# A helical minibinder against a Trichostrongylus Kunitz-domain protein

The target was a BPTI/Kunitz inhibitor domain-containing protein from the parasitic nematode Trichostrongylus colubriformis. The sequence used may represent only part of the full protein.

Target sequence: MMKLLPVLALVIAFQGTEAGRDTSCSAPADIGSQKCDAKPSIRYYYDPSRFDCFPFKYNGCGGNGNNHLKFSECRQRCAPADAFTCPGGVTREMGNCHQKSDCLPGSTCMMGYMYGKCCDDIATAQAQNLDCGGKMIVKVDGEEDWRQGLDYLGISCNDAFCPHGSECRENGVYAFCCK

The site was made mostly of loops and short helical stretches, with aromatic side chains lying among charged ones. Facing it was a 68-residue minibinder with two helices.

Starting binder sequence: MTLEELQEIYSTLKGDFEELKEELRIAKKSGAPEKVKKFYRQMLLSVEFHMNKTQRAIAAEEERQAAA

All structures and binding outcomes here were estimated by computation, and none was measured.

In the starting model, target W146 was surrounded by residues from both binder helices, including F17, K21, L24, L44 and L45. Target Y113 met binder L13, D16, S46, V47 and H50. The binder's second helix also ran past target R75 and Q76 and reached the target's N-terminal region. Each mutant was made from, and compared with, the current lead, meaning the best design up to that point. All mutations were in the binder.

## The second helix beside target G112 and W146

The first mutant combined K28Y, M43N and L45W, and was expected to be a much weaker binder than the starting design. Binder K28, in the first helix, had formed a salt bridge with target D145. In the second helix, M43 had rested on target G112, and L45 on target F84, W146 and L150. The mutant could not be placed reliably on the target, so its contacts were unknown. Tryptophan may have been too bulky at position 45, but the three mutations could not be judged separately, and none was kept.

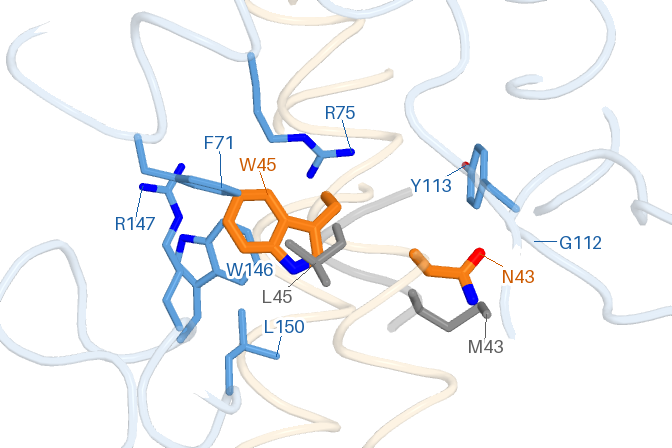
Binder mutations L45W and M43N, with old side chains in gray and new ones in orange, are shown near target residues in blue, including G112, Y113, W146 and L150. Each close-up shows one of several predicted models, with close polar atoms joined by dashes; the text counts only contacts that most of the models share.

M43I alone was expected to leave binding about the same. Isoleucine lay against target G112 just as methionine had. Glycine has no side chain and exposes its backbone, which either hydrophobic residue could apparently cover. The starting design remained the current lead.

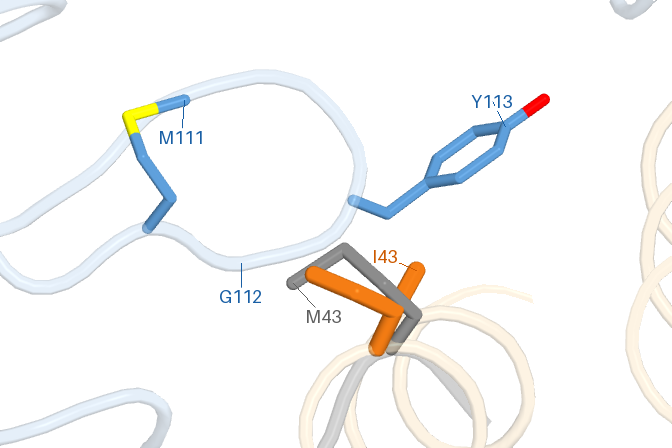
Binder mutation M43I is shown with target M111, G112 and Y113.

## The second helix near target Q76 and the N-terminal region

K53A gave a mutant that was expected to be a stronger binder. The lysine had hydrogen-bonded to the backbone of target F14, Q15 and T17 and had lain against those residues and A81. Alanine kept only the nonpolar contacts with F14 and A81, while binder F49 gained one with target A83. Losing hydrogen bonds need not hurt, because pinning down a flexible lysine and stripping water from its charge both carry a cost. Alanine may have avoided those costs while favoring the helix. This mutant became the current lead.

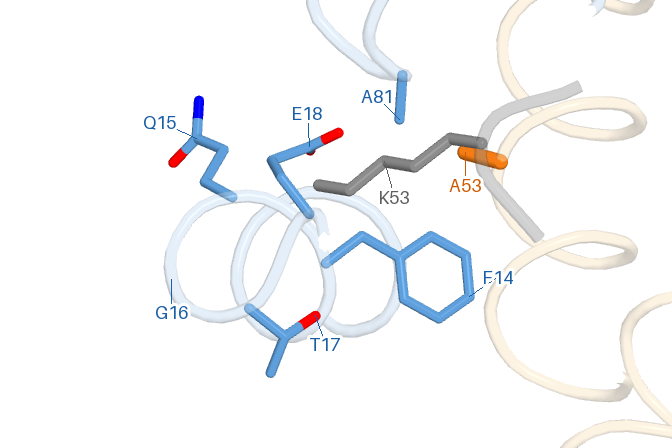
Binder mutation K53A is shown with target F14, Q15, T17 and A81.

A weaker binder was expected when K28S, N52Q and Q55T were made together. Serine at 28 lost the salt bridge to target D145 and found no lasting partner. Glutamine at 52 still lay against target Q76, and position 55 only grazed that residue before and after. Elsewhere, binder Q42 gained a hydrogen bond to the backbone of target M111, while binder R56 lost contact with target R21. Either loss might have contributed, but no single mutation could be blamed, and all three were set aside.

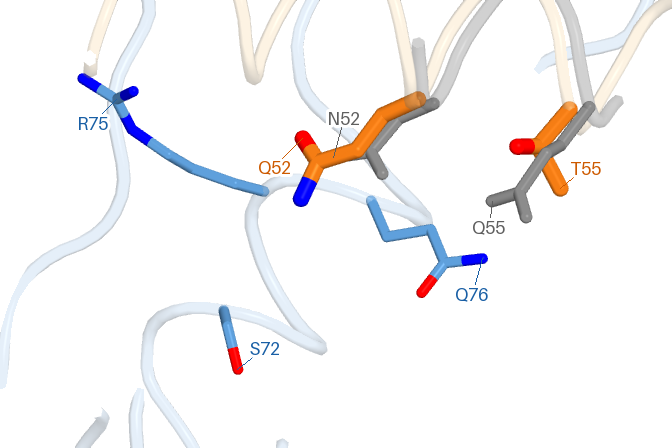
Binder mutations N52Q and Q55T are shown with target S72, R75 and Q76.

The R56Y mutant was expected to be a weaker binder than the current lead. Arginine, late in the second helix, had lain along target G20 and R21 and hydrogen-bonded to the backbone of target Q76 and A79. Tyrosine exchanged all this for a contact with target T17, and new contacts between the first helix and the target's N-terminus did not make up the difference. Arginine can donate hydrogen bonds to several backbone carbonyls at once, which probably outweighed its closeness to the positive charge of target R21. R56 stayed.

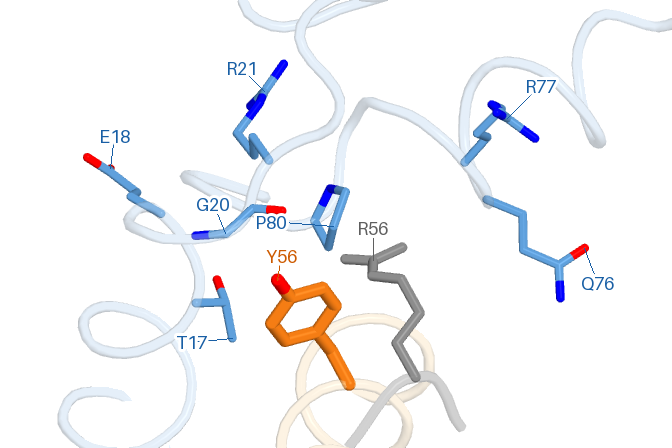
Binder mutation R56Y is shown with target T17, G20, R21 and Q76.

## Around target W146 and R75

With R41M, the design was expected to be neither a stronger nor a weaker binder. Methionine touched target G149 and L150 as arginine had, suggesting that this second-helix position used the length of its side chain more than the charge. The salt bridge between binder K28 and target D145 also disappeared, with no evident net penalty. The current lead was unchanged.

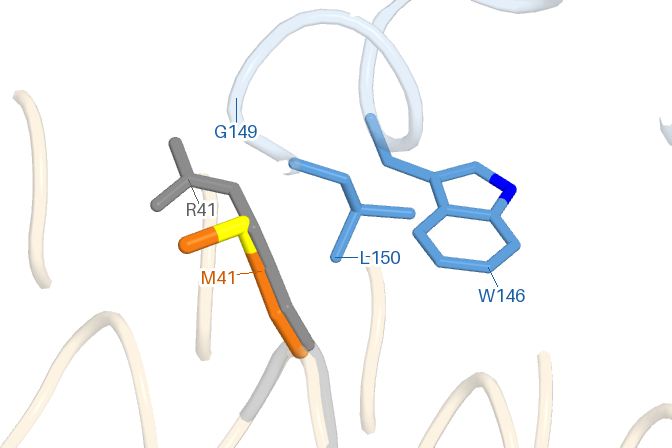
Binder mutation R41M is shown with target W146, G149 and L150.

E48D was expected to make a comparable binder. Glutamate, midway along the second helix, had formed a salt bridge with target R147. The shorter aspartate paired with target R75 instead and touched target W146. With two target arginines nearby, an acid of either length could apparently find a partner. The mutation was not carried forward.

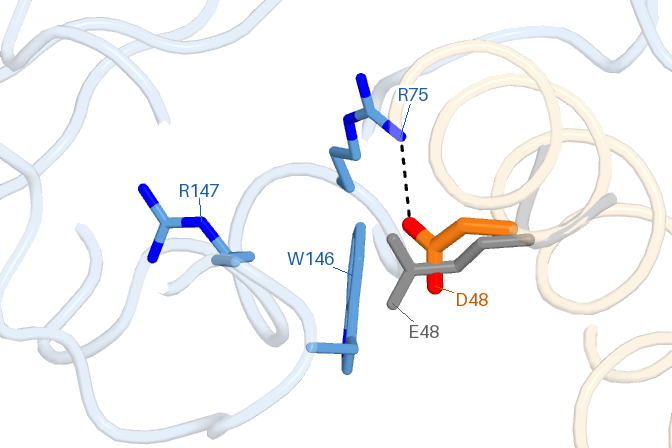
Binder mutation E48D is shown with target R75, W146 and R147.

L44W produced what was expected to be a far weaker binder. Leucine had sat directly against target W146, and with tryptophan in its place no trustworthy bound arrangement emerged. Because several binder side chains already surrounded W146, a large, rigid ring probably had no room. A bigger hydrophobic residue helps only where there is space to fill. The current lead kept L44.

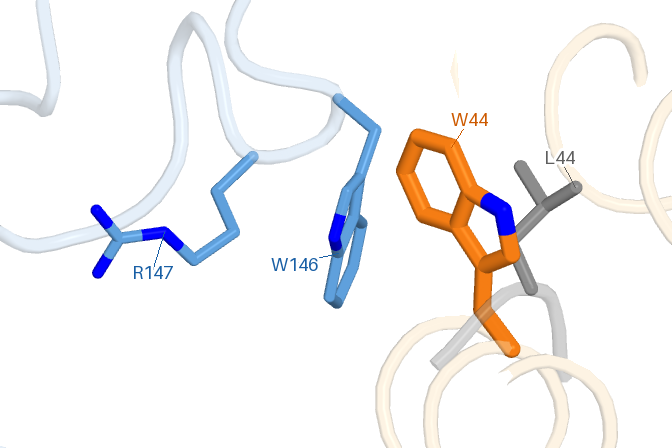
Binder mutation L44W is shown with target W146 and R147.

The F49D mutant was expected to be a stronger binder. In the current lead, this second-helix phenylalanine had touched target R75, A79, A81, A83 and F84. Aspartate gave up most of that packing, kept A81 and formed a salt bridge with R75. The binder also gained contacts with target L5 and A13. Although the patch looked largely hydrophobic, pairing with the arginine's charge seemed to be worth more than covering it with a ring. F49D joined K53A in the current lead.

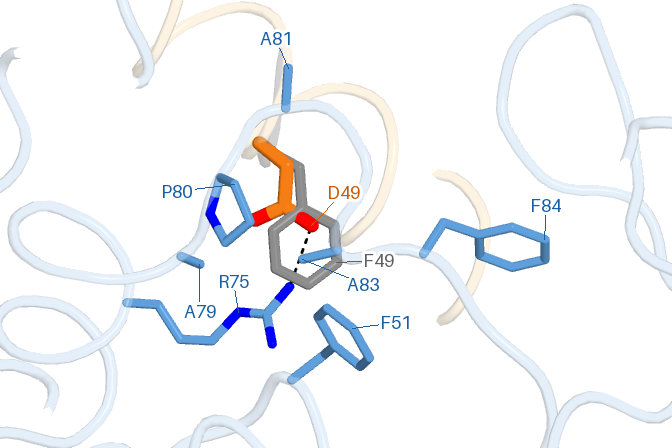
Binder mutation F49D is shown with target R75, A79, A81, A83 and F84.

Together, F17A, L45I and A57V left the expected binding strength about where it was. Alanine at 17, in the first helix, lost the phenylalanine's contact with target W146. Isoleucine at 45 kept target W146 and L150 but no longer reached R75, and position 57 had no persistent partner in either form. Binder K21 gained a salt bridge to target E144 and binder R41 reached W146, although binder E48 now sat near the like charge of E144. Gains and losses may have cancelled, and the mutations were not kept.

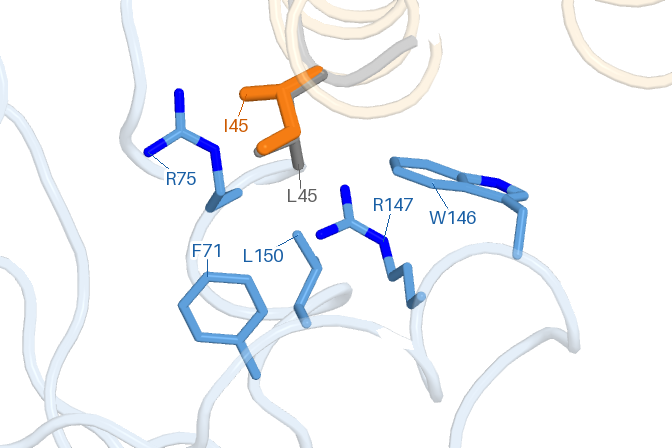
Binder mutation L45I is shown with target R75, W146 and L150.

L45A on its own was expected to be about as strong a binder as the current lead. Alanine still touched target W146 but lost the leucine's contacts with target R75 and L150. Those contacts therefore seemed dispensable, a reminder that a residue can touch several partners without contributing much. The current lead retained leucine.

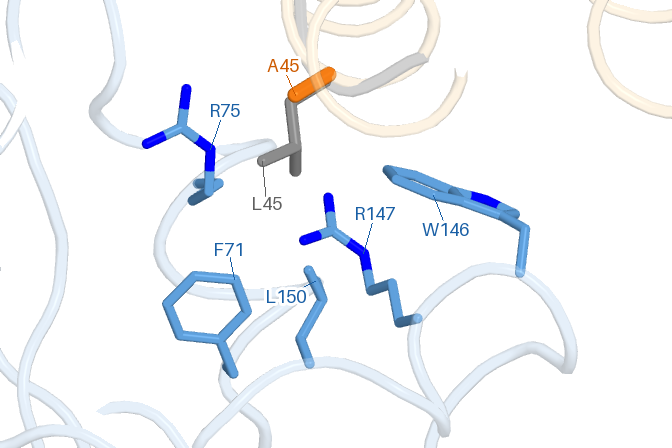
Binder mutation L45A is shown with target R75, W146, R147 and L150.

## The target Y113 loop and the edges of the interface

No clear change in binding was expected from T54Y. Threonine, in the second helix, had touched target F14, whereas tyrosine lay against target A13 and hydrogen-bonded to the backbone of target A9. Contacts with this N-terminal stretch shifted from model to model, so it may have been too loosely positioned to reward a new hydrogen bond. T54 was retained.

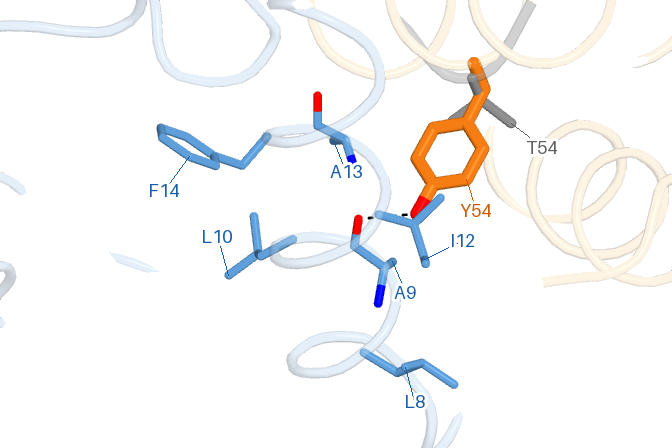
Binder mutation T54Y is shown with target A9, A13 and F14.

The combination of L20E, K38E and H50L was expected to be a stronger binder. Glutamate at 20, in the first helix, lost the leucine's contact with target M2. Position 38, early in the second helix, stayed peripheral, brushing target L150 instead of D151. Leucine at 50 kept the histidine's contacts with target A81 and Y113 and exchanged target F14 for M114. A nonpolar side chain plausibly suited those neighbors, but the two glutamates also made the binder more negative near an arginine-rich site, and the effects were not separated. All three mutations entered the current lead.

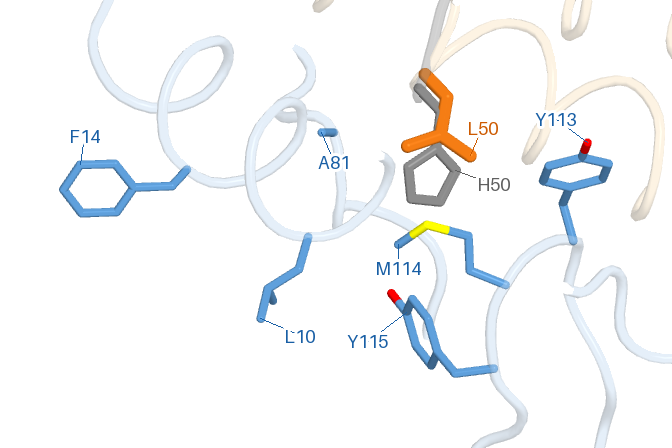
Binder mutation H50L is shown with target F14, A81, Y113 and M114.

K21Y, E38Y and N52T, made together, were expected to give a much weaker binder. Tyrosine at 21 touched target W146 as lysine had. Tyrosine at 38 reached target M110 and Y174, hydrogen-bonding to the latter, while threonine at 52 kept only a trace of the asparagine's contact with target Q76. Binder L24 and K28 gained contacts with target L150, and binder R41, L45 and S46 lost theirs with target G149, L150 and F84, respectively. The helices may have settled less favorably, though the contacts did not clearly explain so large a drop. The current lead stood.

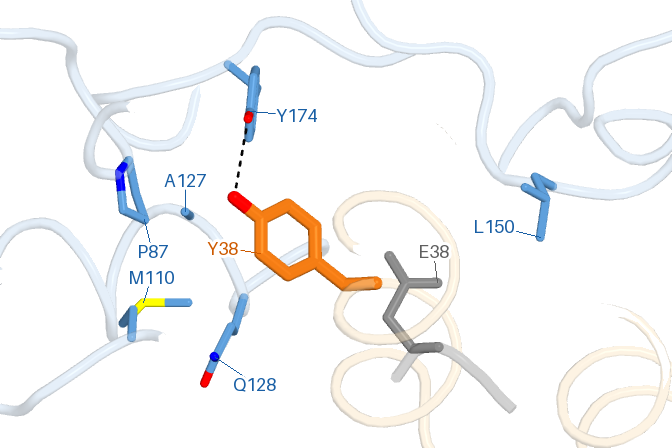
Binder mutation E38Y is shown with target M110, L150 and Y174.

The I9L mutant was expected to be an essentially equivalent binder. Isoleucine, early in the first helix, had no consistent target contact in the current lead, and leucine picked up one with target A9. This peripheral contact apparently added little, and the mutation was not kept.

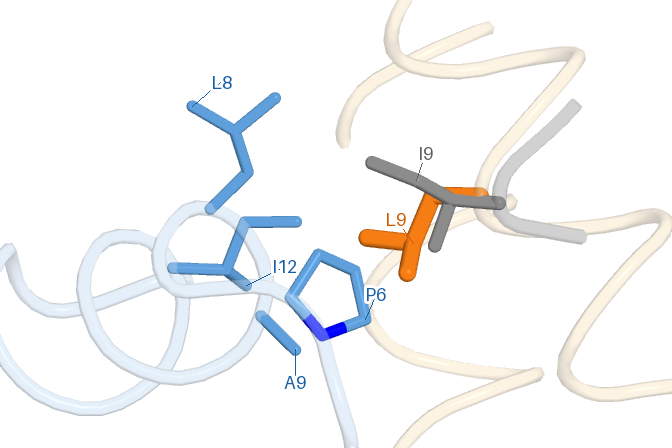
Binder mutation I9L is shown with target P6, L8, A9 and I12.

## The interface as a whole

The best design of the series carried L20E, K38E, F49D, H50L and K53A. It was expected to be a far stronger binder than the starting design, and its interface was predicted with confidence.

Final binder sequence: MTLEELQEIYSTLKGDFEEEKEELRIAKKSGAPEKVKEFYRQMLLSVEDLMNATQRAIAAEEERQAAA

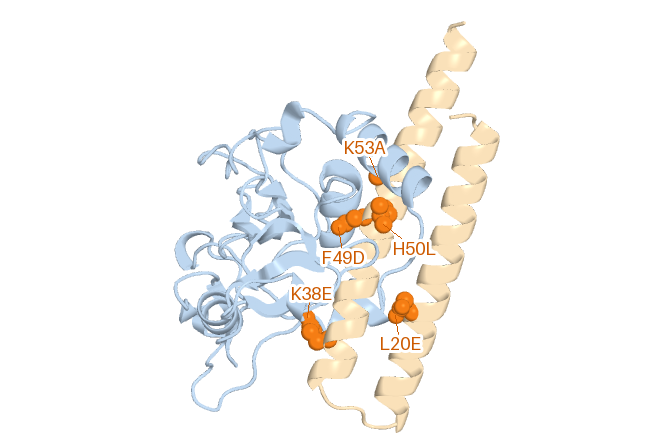
The whole final complex is shown with the target in pale blue, the binder in pale orange and the side chains that differ from the start as orange spheres.

The predictions favored a binder that enclosed two aromatic residues of the target. Target W146 was held by binder F17, K21, L24, L44 and L45, with leucine much preferred to tryptophan at 44 and alanine sufficient at 45. Target Y113 met nonpolar side chains at binder positions 13, 43, 47 and 50, along with hydrogen bonds from binder D16 and S46.

Along the binder's second helix, the predictions favored aspartate at 49 to pair with target R75, a small residue at 53 against target A81, and arginine at 56 to reach the backbone of target Q76 and A79. Either acid served at 48, and positions 41 and 43 accepted replacements that preserved their packing.

The changes to avoid, according to the predictions, were tryptophan at binder position 44 and tyrosine at 56. Tryptophan at 45 and replacements for N52 were also suspect, though they appeared only alongside other mutations. Extra contacts with the target's N-terminal stretch offered no dependable gain, and the models generally favored matched charges and modestly sized side chains over added aromatic bulk.